# Shaping an antibody against a TusC homolog

The binder covers a largely helical surface of the TusC homolog from Aliivibrio fischeri, where nonpolar side chains lie among charged ones, many of them acidic.

Target sequence: MNRLGFVFQSAPHSTSKGREGLDAILAASAYSEDIQIFFIGDGVLQLLKNQEPEKILSRDYISGFKMLELYDLEEIFVCQNAMGNRGIKEEYLLIDVDSISNKDINEKLSQCDQIMVF

Starting antibody Fv: VH: EVQLVESGGGLVKPGGSLRLSCAASGFTFSRYVMHWVRQTPEKRLEWVATINRNGKHKYFPDSVKGRFTISRDNAKNSLYLQMNSLRAEDTAVYYCARGHRNSGGVVVLAMGVWGQGTTVTVSS VL: DIVMTQTPLSLSVTPGQPASISCKSSQRLSLSENINYLNWYLQKPGQSPQLLIYYASNRASGVPDRFSGSGSGTDFTLKISRVEAEDVGVYYCMQSINFPFTFGGGTKVEIK

Folding the sequences together gives this model.
């Protein structure tokens, strides 16, 4: 079994971690059909529609997360508490996700053979 | 041999509707992202729609969003484009295109195989 | 929308000589340094487009090795090391990093 977990915990535009994570997922799709993707903490902000950084970054990698749907990567999870604490509804997001508890996230991560954090 | 054959093009008045079909053969249709791309009379290529392998996710540029619908029937190896509220600027040759996969079988977001096209003319 | 600008608009090339086509994007076509989402197509006279190069530098199956792609970020080049008569047609670049996918305006290659 080669279940891969990808965890996004960083805010957009303040680091290159979101871009690095997205690229890593797309590369890994050649080696595993069992990929789970998690957005926790500030990572949930990476999925918001219309994230134009007015003064910080000139490129919009955030819409690149929409490409995950073309690769049939449908096991995409967001932390319920992170969403609720930030007032984010699923309809504000670029892609379809499952909003799940921290307990469920930890359980799913424990079943991954490898975990990469961004 | 891989083949994509478009049909359903023709002359239609502004405001009219037309349904394009694409018959696929020679490959496992359900394993490929599919696209519609059009070529205007000025020879510009414009992306029109994309649909993922199981048909759940569909994407359009703003120029056709709300007017065009893409669908697929994996049991019939067929791709469709429903075009409503047609405008003169929709006049083009419409190509059905199969998403590419590299030699390792990895999805590539490019149009790997194209059909011969079907002509849509929108004119009063 | 990402604007794709191709130069030159046309080329007239002596058979056996090299040709070079430029494609410049209004935004970066990479998320990191691993993949550049820039693709090249050739439309021969009277035919549909065909994929030549995907993700900046990878030749599609059956494409001769005289075709090569290079570049990163916003600046990309397609080179034909020795142009042959069958290479005539219109060359298009396309970005697939963001929706809407957008094409360059095309570069016509002719034999003189």
């Amino acid at each position: 079994m080669n279940r891969l977990g990808f965890v996004f915990q960083s805010a957009p535009h303040s680091t290159s971690k979101g871009r690095e994570g997205l690229d890593a997922i797309l590369a890994a799709s050649a080696y595993s059909e069992d990929i789970q993707i998690f957005f926790i903490g500030d990572g949930v902000l990476q999925l918001l529609k219309n994230q134009e950084p007015e003064k910080i970054l000139s490129r919009d990698y955030i819409s690149g997360f929409k490409m995950l749907e073309l690769y049939d990567l449908e096991e995409i999870f967001v932390c319920q508490n992170a969403m609720g604490n930030r007032g984010i509804k699923e309809e504000y997001l670029l892609i379809d996700v499952d909003s799940i508890s921290n307990k469920d996230i930890n359980e799913k991560l424990s079943q991954c053979d490898q975990i990469m954090v961004f | 041999e891989v083949q994509l054959v478009e049909s359903g093009g023709g002359l239609v008045k502004p405001g009219g509707s037309l349904r394009l079909s694409c018959a696929a053969s020679g490959f496992t249709f359900s394993r490929y992202v599919m696209h519609w791309v059009r070529q205007t009379p000025e020879k510009r290529l414009e992306w029109v729609a994309t649909i993922n392998r199981n048909g759940k996710h569909k994407y359009f540029p703003d120029s056709v969003k709300g007017r065009f619908t893409i669908s697929r029937d994996n049991a019939k190896n067929s791709l469709y484009l429903q075009m409503n509220s047609l405008r003169a600027e929709d006049t083009a040759v419409y190509y059905c295109a199969r998403g590419h996969r590299n030699s390792g079988g990895v999805v590539v977001l490019a149009m790997g195989v194209w059909g011969q096209g079907t002509t849509v003319t929108v004119s009063s | 929308d990402i604007v794709m600008t191709q130069t030159p608009l046309s080329l007239s090339v002596t058979p056996g000589q090299p040709a070079s086509i430029s494609c410049k994007s209004s935004q970066r076509l990479s998320l990191s340094e691993n993949i550049n989402y820039l693709n090249w197509y050739l439309q021969k006279p009277g035919q549909s487009p065909q994929l030549l190069i995907y993700y900046a530098s990878n030749r599609a199956s059956g494409v001769p090795d005289r075709f090569s792609g290079s570049g990163s970020g916003t600046d990309f080049t397609l080179k034909i090391s020795r142009v042959e008569a069958e290479d005539v047609g219109v060359y298009y670049c396309m970005q697939s990093i963001n929706f809407p996918f957008t094409f360059g305006g095309g570069t016509k290659v002719e034999i003189k």

All structures and outcomes here are computed predictions, and real binding may differ. Numbering is sequential along each chain, and binder residues are marked heavy or light. Each candidate is built on, and compared with, the best design so far, called the parent.

## Heavy V106->K and light N98->Q

Heavy V106 rests against target A30, and light N98 hydrogen-bonds to target S63. What do lysine and glutamine do in their place?

Predicted affinity increases greatly, and this candidate becomes the parent. The lysine lies along target S29 to E33, forming a salt bridge with that glutamate, while the glutamine only grazes target S63 and M67. The charge pair plausibly helps, though neither replacement is tested alone.

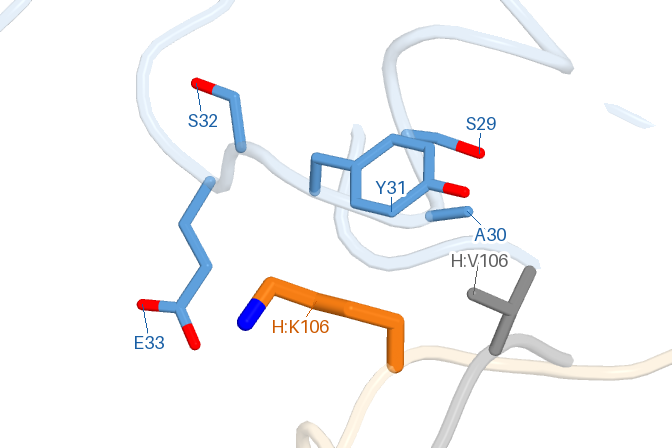
Heavy V106->K beside target S29 to E33, with the old side chain gray, the new one orange and target residues blue. The close-ups each come from a single predicted structure, whose polar contacts are dashed; the text goes by what most predictions agree on, which may be fewer bonds.

## Heavy K56->R and light Y37->W

Heavy K56 brushes target D96, as light Y37 does target L26 and Y71. Do larger side chains help?

The modelled interaction gets weaker. Tryptophan presses against both target residues, but arginine finds no lasting partner, and heavy R53 loses its salt bridge to target E74. Such losses may outweigh the added packing.

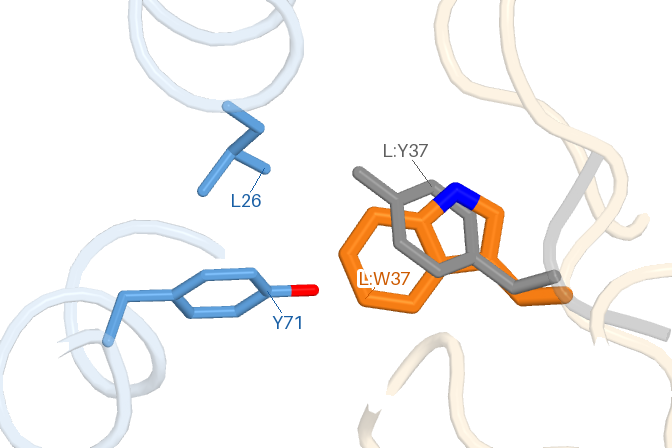
Light Y37->W with target L26 and Y71.

## Heavy N102->M and light I35->V

Heavy N102 grazes target A30, while light I35 leans on target L26. How do methionine and valine fare?

This candidate is predicted to bind more weakly. Neither new residue holds a contact, and heavy K106 loses its salt bridge. Valine may be too short to reach target L26.

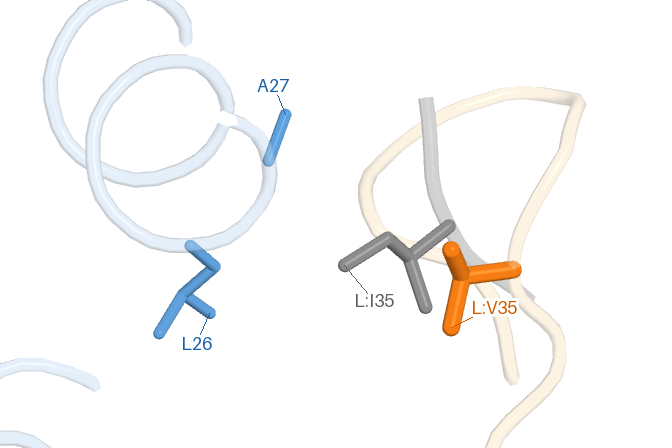
Light I35->V with target L26 and A27.

## Heavy H100->L, heavy G104->L and light Y37->H

Neither heavy position touches the target consistently, and light Y37 skims target L26 and Y71. What follows from two leucines and a histidine?

Predicted affinity decreases. Heavy L104 reaches target Y31, but heavy L100 stays unengaged and light H37 remains marginal. Lost polar links to target D23, E74 and D96 may explain the decline.

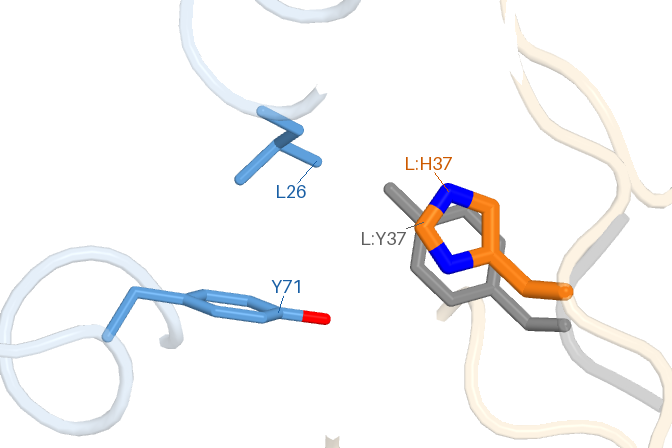
Light Y37->H with target L26 and Y71.

## Heavy N102->Q and heavy V107->L

Heavy N102 lightly touches target A30, and heavy V107 sits against target Y71. What if each grows by one carbon?

The modelled interaction gets much weaker. Leucine still meets target Y71, but glutamine has no stable contact, and salt bridges to target D72 and E74 disappear. The extra bulk may shift the heavy-chain loops.

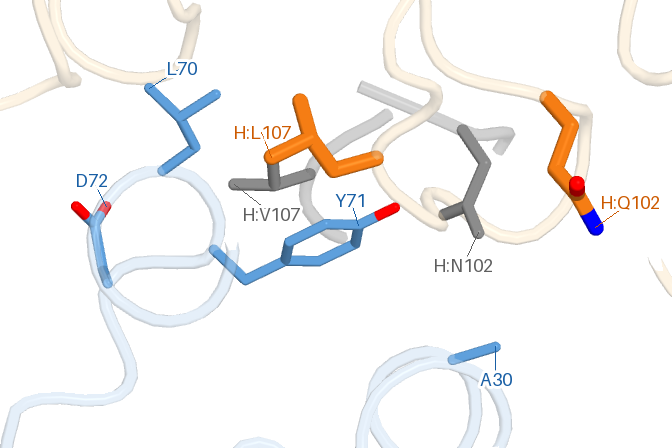
Heavy V107->L and heavy N102->Q with target A30 and L70 to D72.

## Heavy V33->W and heavy V107->Y

These valines contact target L70 and Y71, respectively. Can aromatic rings take over?

Predicted affinity decreases sharply, and the antibody cannot be placed reliably on the target. There are no contacts to interpret, though the rings may be too large for these sites.

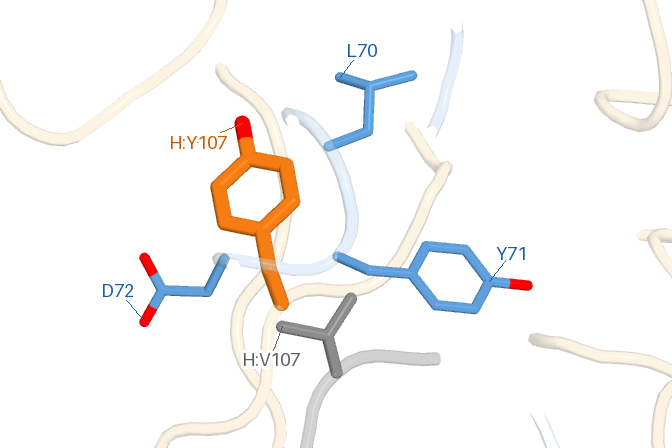
Heavy V107->Y with target L70, Y71 and D72.

## Light S30->G

Light S30 has no regular partner on the target. Does removing its side chain matter?

Predicted affinity is about the same, so the parent stays. The backbones of the glycine and light L31 hydrogen-bond to target R59, but light R28 also approaches that like charge, perhaps offsetting the gain.

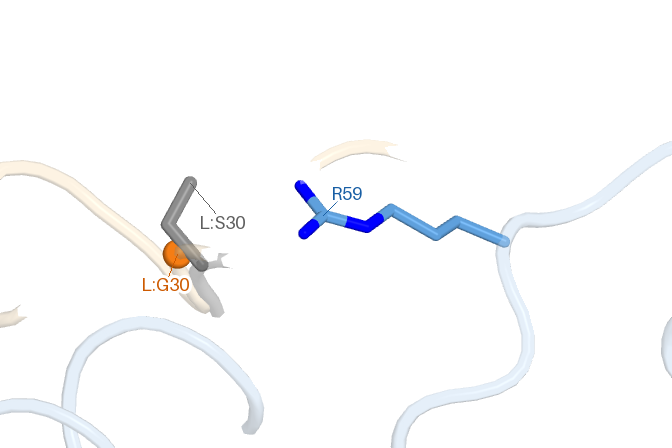
Light S30->G with target R59.

## Heavy R53->H, heavy K106->R and light N34->S

Heavy R53 forms salt bridges with target D72 and E74, and heavy K106 with target E33. Light N34 hydrogen-bonds to target D23 and touches target A27. How does replacing all three turn out?

The modelled interaction hardly changes in strength, and none is kept. Histidine hydrogen-bonds to target E74, arginine retains the bridge to target E33, and serine still bonds to target D23. Each seems to preserve enough of the old role.

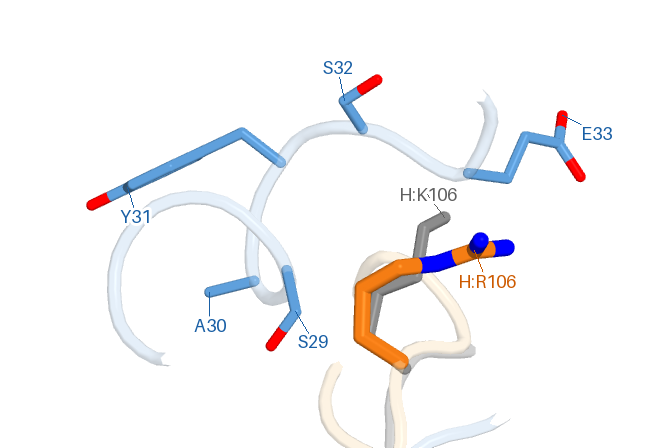
Heavy K106->R with target S29 to E33.

## Heavy K106->R, heavy V107->I and light N34->S

The parent's residues engage target E33, Y71 and D23, respectively. What happens when the same arginine and serine come with isoleucine?

This combination is predicted to weaken binding. All three partners are retained, but heavy R53 loses its bridge to target E74. Comparison with the previous candidate casts suspicion on isoleucine's bulk, although heavy position 53 also differs.

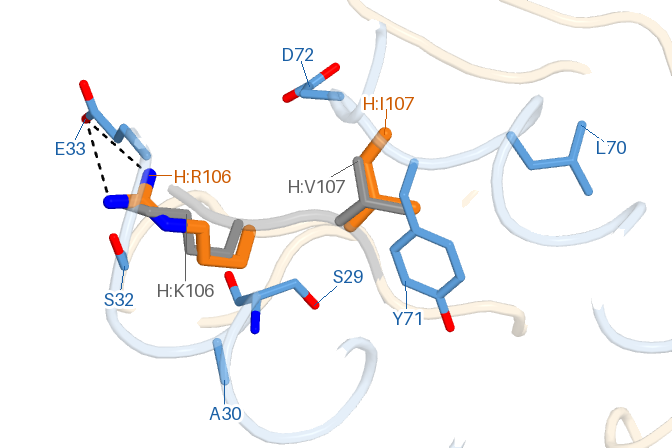
Heavy K106->R and heavy V107->I with target residues including S29, E33 and Y71.

## Heavy R53->Q, heavy G104->L and light S32->G

Heavy R53 pairs with target D72 and E74, heavy G104 lacks a consistent contact, and light S32 rests on target D23. What do glutamine, leucine and glycine bring?

The candidate is predicted to bind more tightly and becomes the parent. Glutamine hydrogen-bonds to target D72 and the backbone of target L70, leucine covers target Y31, and glycine's backbone bonds to target D23. Any of these may contribute, but the same leucine appeared in a losing candidate, so it guarantees no gain.

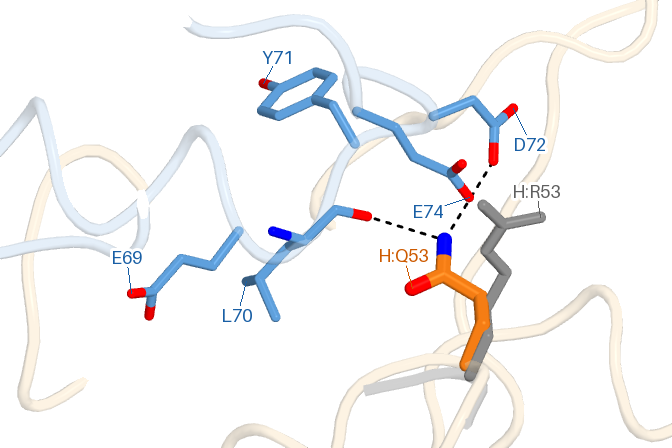
Heavy R53->Q with target E69 to D72 and E74.

## Light L31->M, light I35->F and light F99->M

Light L31 lies against target L22, D23 and Y61, light I35 against target L26 and A27, and light F99 against target M67. Does a different nonpolar set change anything?

Predicted affinity stays roughly level, and the parent is retained. Light M31 loses target Y61, light F35 trades target L26 for A30, and light M99 keeps target M67. Packing appears rearranged without being improved.

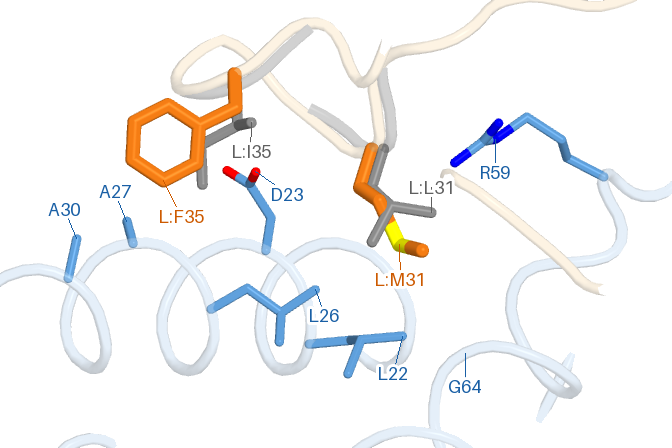
Light L31->M and light I35->F with target residues including L22, L26, A27 and A30.

## Heavy K56->Y and heavy L109->W

Heavy K56 now forms a salt bridge with target D96, and heavy L109 nestles among target M67, L70 and Y71. How are aromatics received here?

The pair is predicted to weaken binding greatly, leaving no trustworthy arrangement of the complex. Tryptophan may overfill the nonpolar site, and tyrosine cannot supply lysine's charge, but their effects cannot be separated.

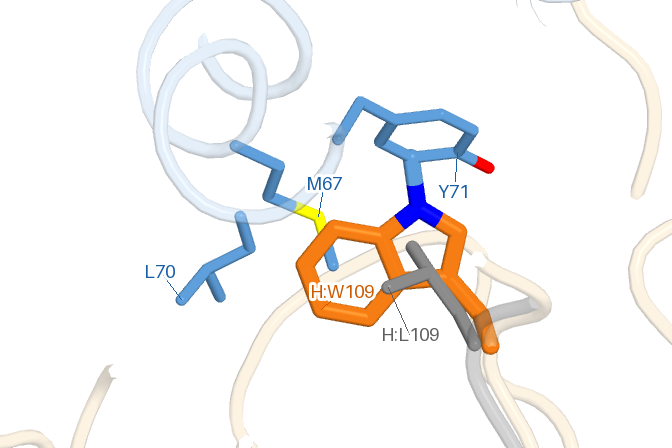
Heavy L109->W with target M67, L70 and Y71.

## Heavy R31->K and heavy Q53->H

Heavy R31 makes no persistent contact, whereas heavy Q53 hydrogen-bonds to target L70 and D72. What do lysine and histidine change?

Modelled binding is about as strong as before, and neither is adopted. Lysine remains unengaged and histidine merely brushes target E74. The contacts do not explain why losing the hydrogen bonds costs so little.

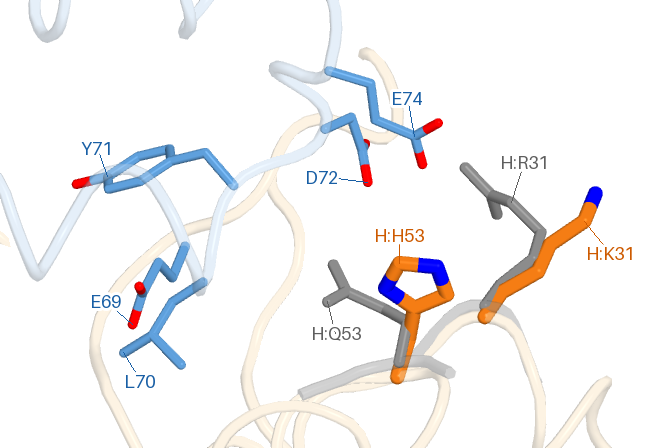
Heavy Q53->H and heavy R31->K with target E69 to D72 and E74.

## Light N34->S

Light N34 hydrogen-bonds to target D23 and lies against it and target A27. What does serine do alone?

Predicted affinity is essentially unchanged, so asparagine stays. Serine keeps the hydrogen bond without the packing, suggesting that this packing is dispensable.

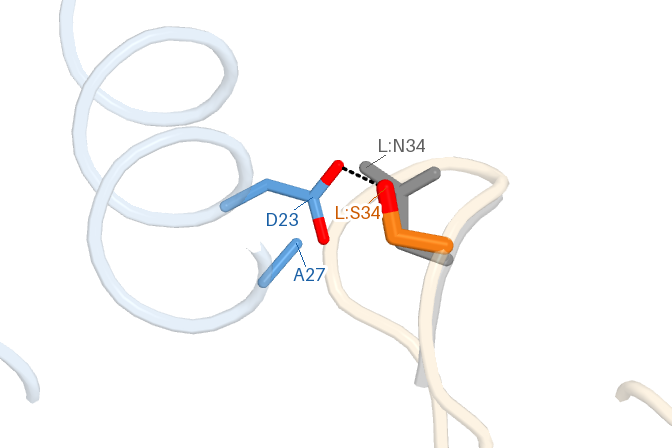
Light N34->S with target D23 and A27.

## Light Q27->Y

Light Q27 only just reaches target D60. Does tyrosine make a difference?

The candidate is predicted to bind about as tightly as the parent, which stays. Tyrosine rests on target D60 and hydrogen-bonds to it, but a peripheral bond may gain little over one with water.

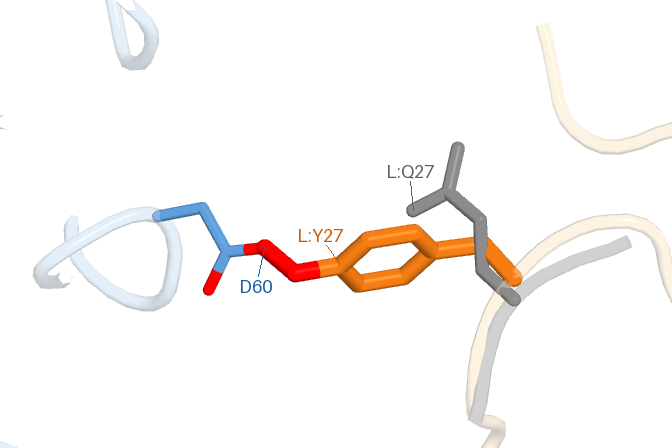
Light Q27->Y with target D60.

## Light L31->Y

Light L31 contacts target L22, D23 and Y61, and its backbone hydrogen-bonds to target R19. How does a ring fare here?

The modelled interaction gets slightly stronger, and the replacement is kept. Tyrosine preserves those contacts and adds target L26 and G64, probably filling this patch more fully than leucine or methionine.

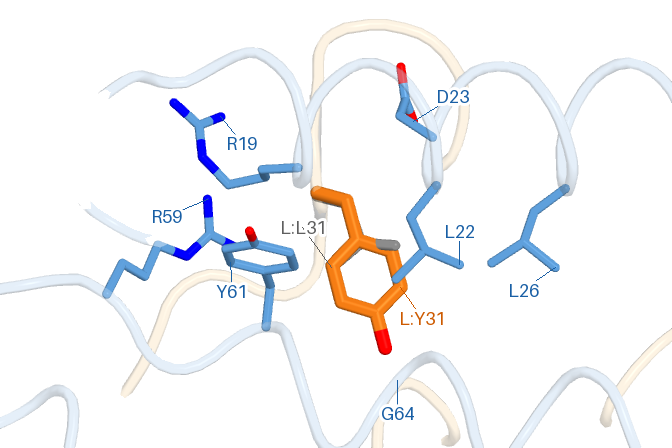
Light L31->Y with target residues including L22, L26, Y61 and G64.

## The resulting design

The best design carries heavy R53->Q, G104->L and V106->K, with light L31->Y, S32->G and N98->Q. It is predicted to bind much more tightly than the starting antibody, with a confidently modelled interface.

Final sequence: VH: EVQLVESGGGLVKPGGSLRLSCAASGFTFSRYVMHWVRQTPEKRLEWVATINQNGKHKYFPDSVKGRFTISRDNAKNSLYLQMNSLRAEDTAVYYCARGHRNSLGKVVLAMGVWGQGTTVTVSS VL: DIVMTQTPLSLSVTPGQPASISCKSSQRLSYGENINYLNWYLQKPGQSPQLLIYYASNRASGVPDRFSGSGSGTDFTLKISRVEAEDVGVYYCMQSIQFPFTFGGGTKVEIK

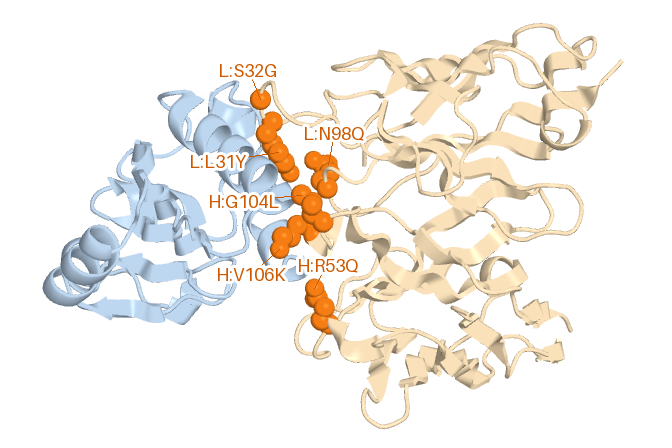
The whole final complex, with the target pale blue, the binder pale orange and side chains that differ from the start as orange spheres.

## What this target wants from a binder

The predictions favor a nonpolar core over target M67, L70 and Y71, supplied by heavy V33, V107 and L109 and light F99 and F101. They argue against enlarging those three heavy residues: every candidate that does so loses predicted affinity, though each carries multiple replacements. With the same caveat, they favor keeping light Y37 and heavy N102.

Around the core, they favor positive charges facing acids: lysine or arginine at heavy 106 for target E33, heavy R101 for target D72 and heavy K56 for target D96. Neutral hydrogen-bonding side chains suffice at heavy 53 and at light 34, which faces target D23. The best design also puts leucine at heavy 104 against target Y31 and glycine at light 32 beside target D23, although their separate contributions are unknown.

The one gain traced to a single replacement is slight, and comes from tyrosine at light 31 spanning target L22, L26 and Y61. Extra peripheral hydrogen bonds to target R59 or D60 bring no clear predicted benefit by themselves.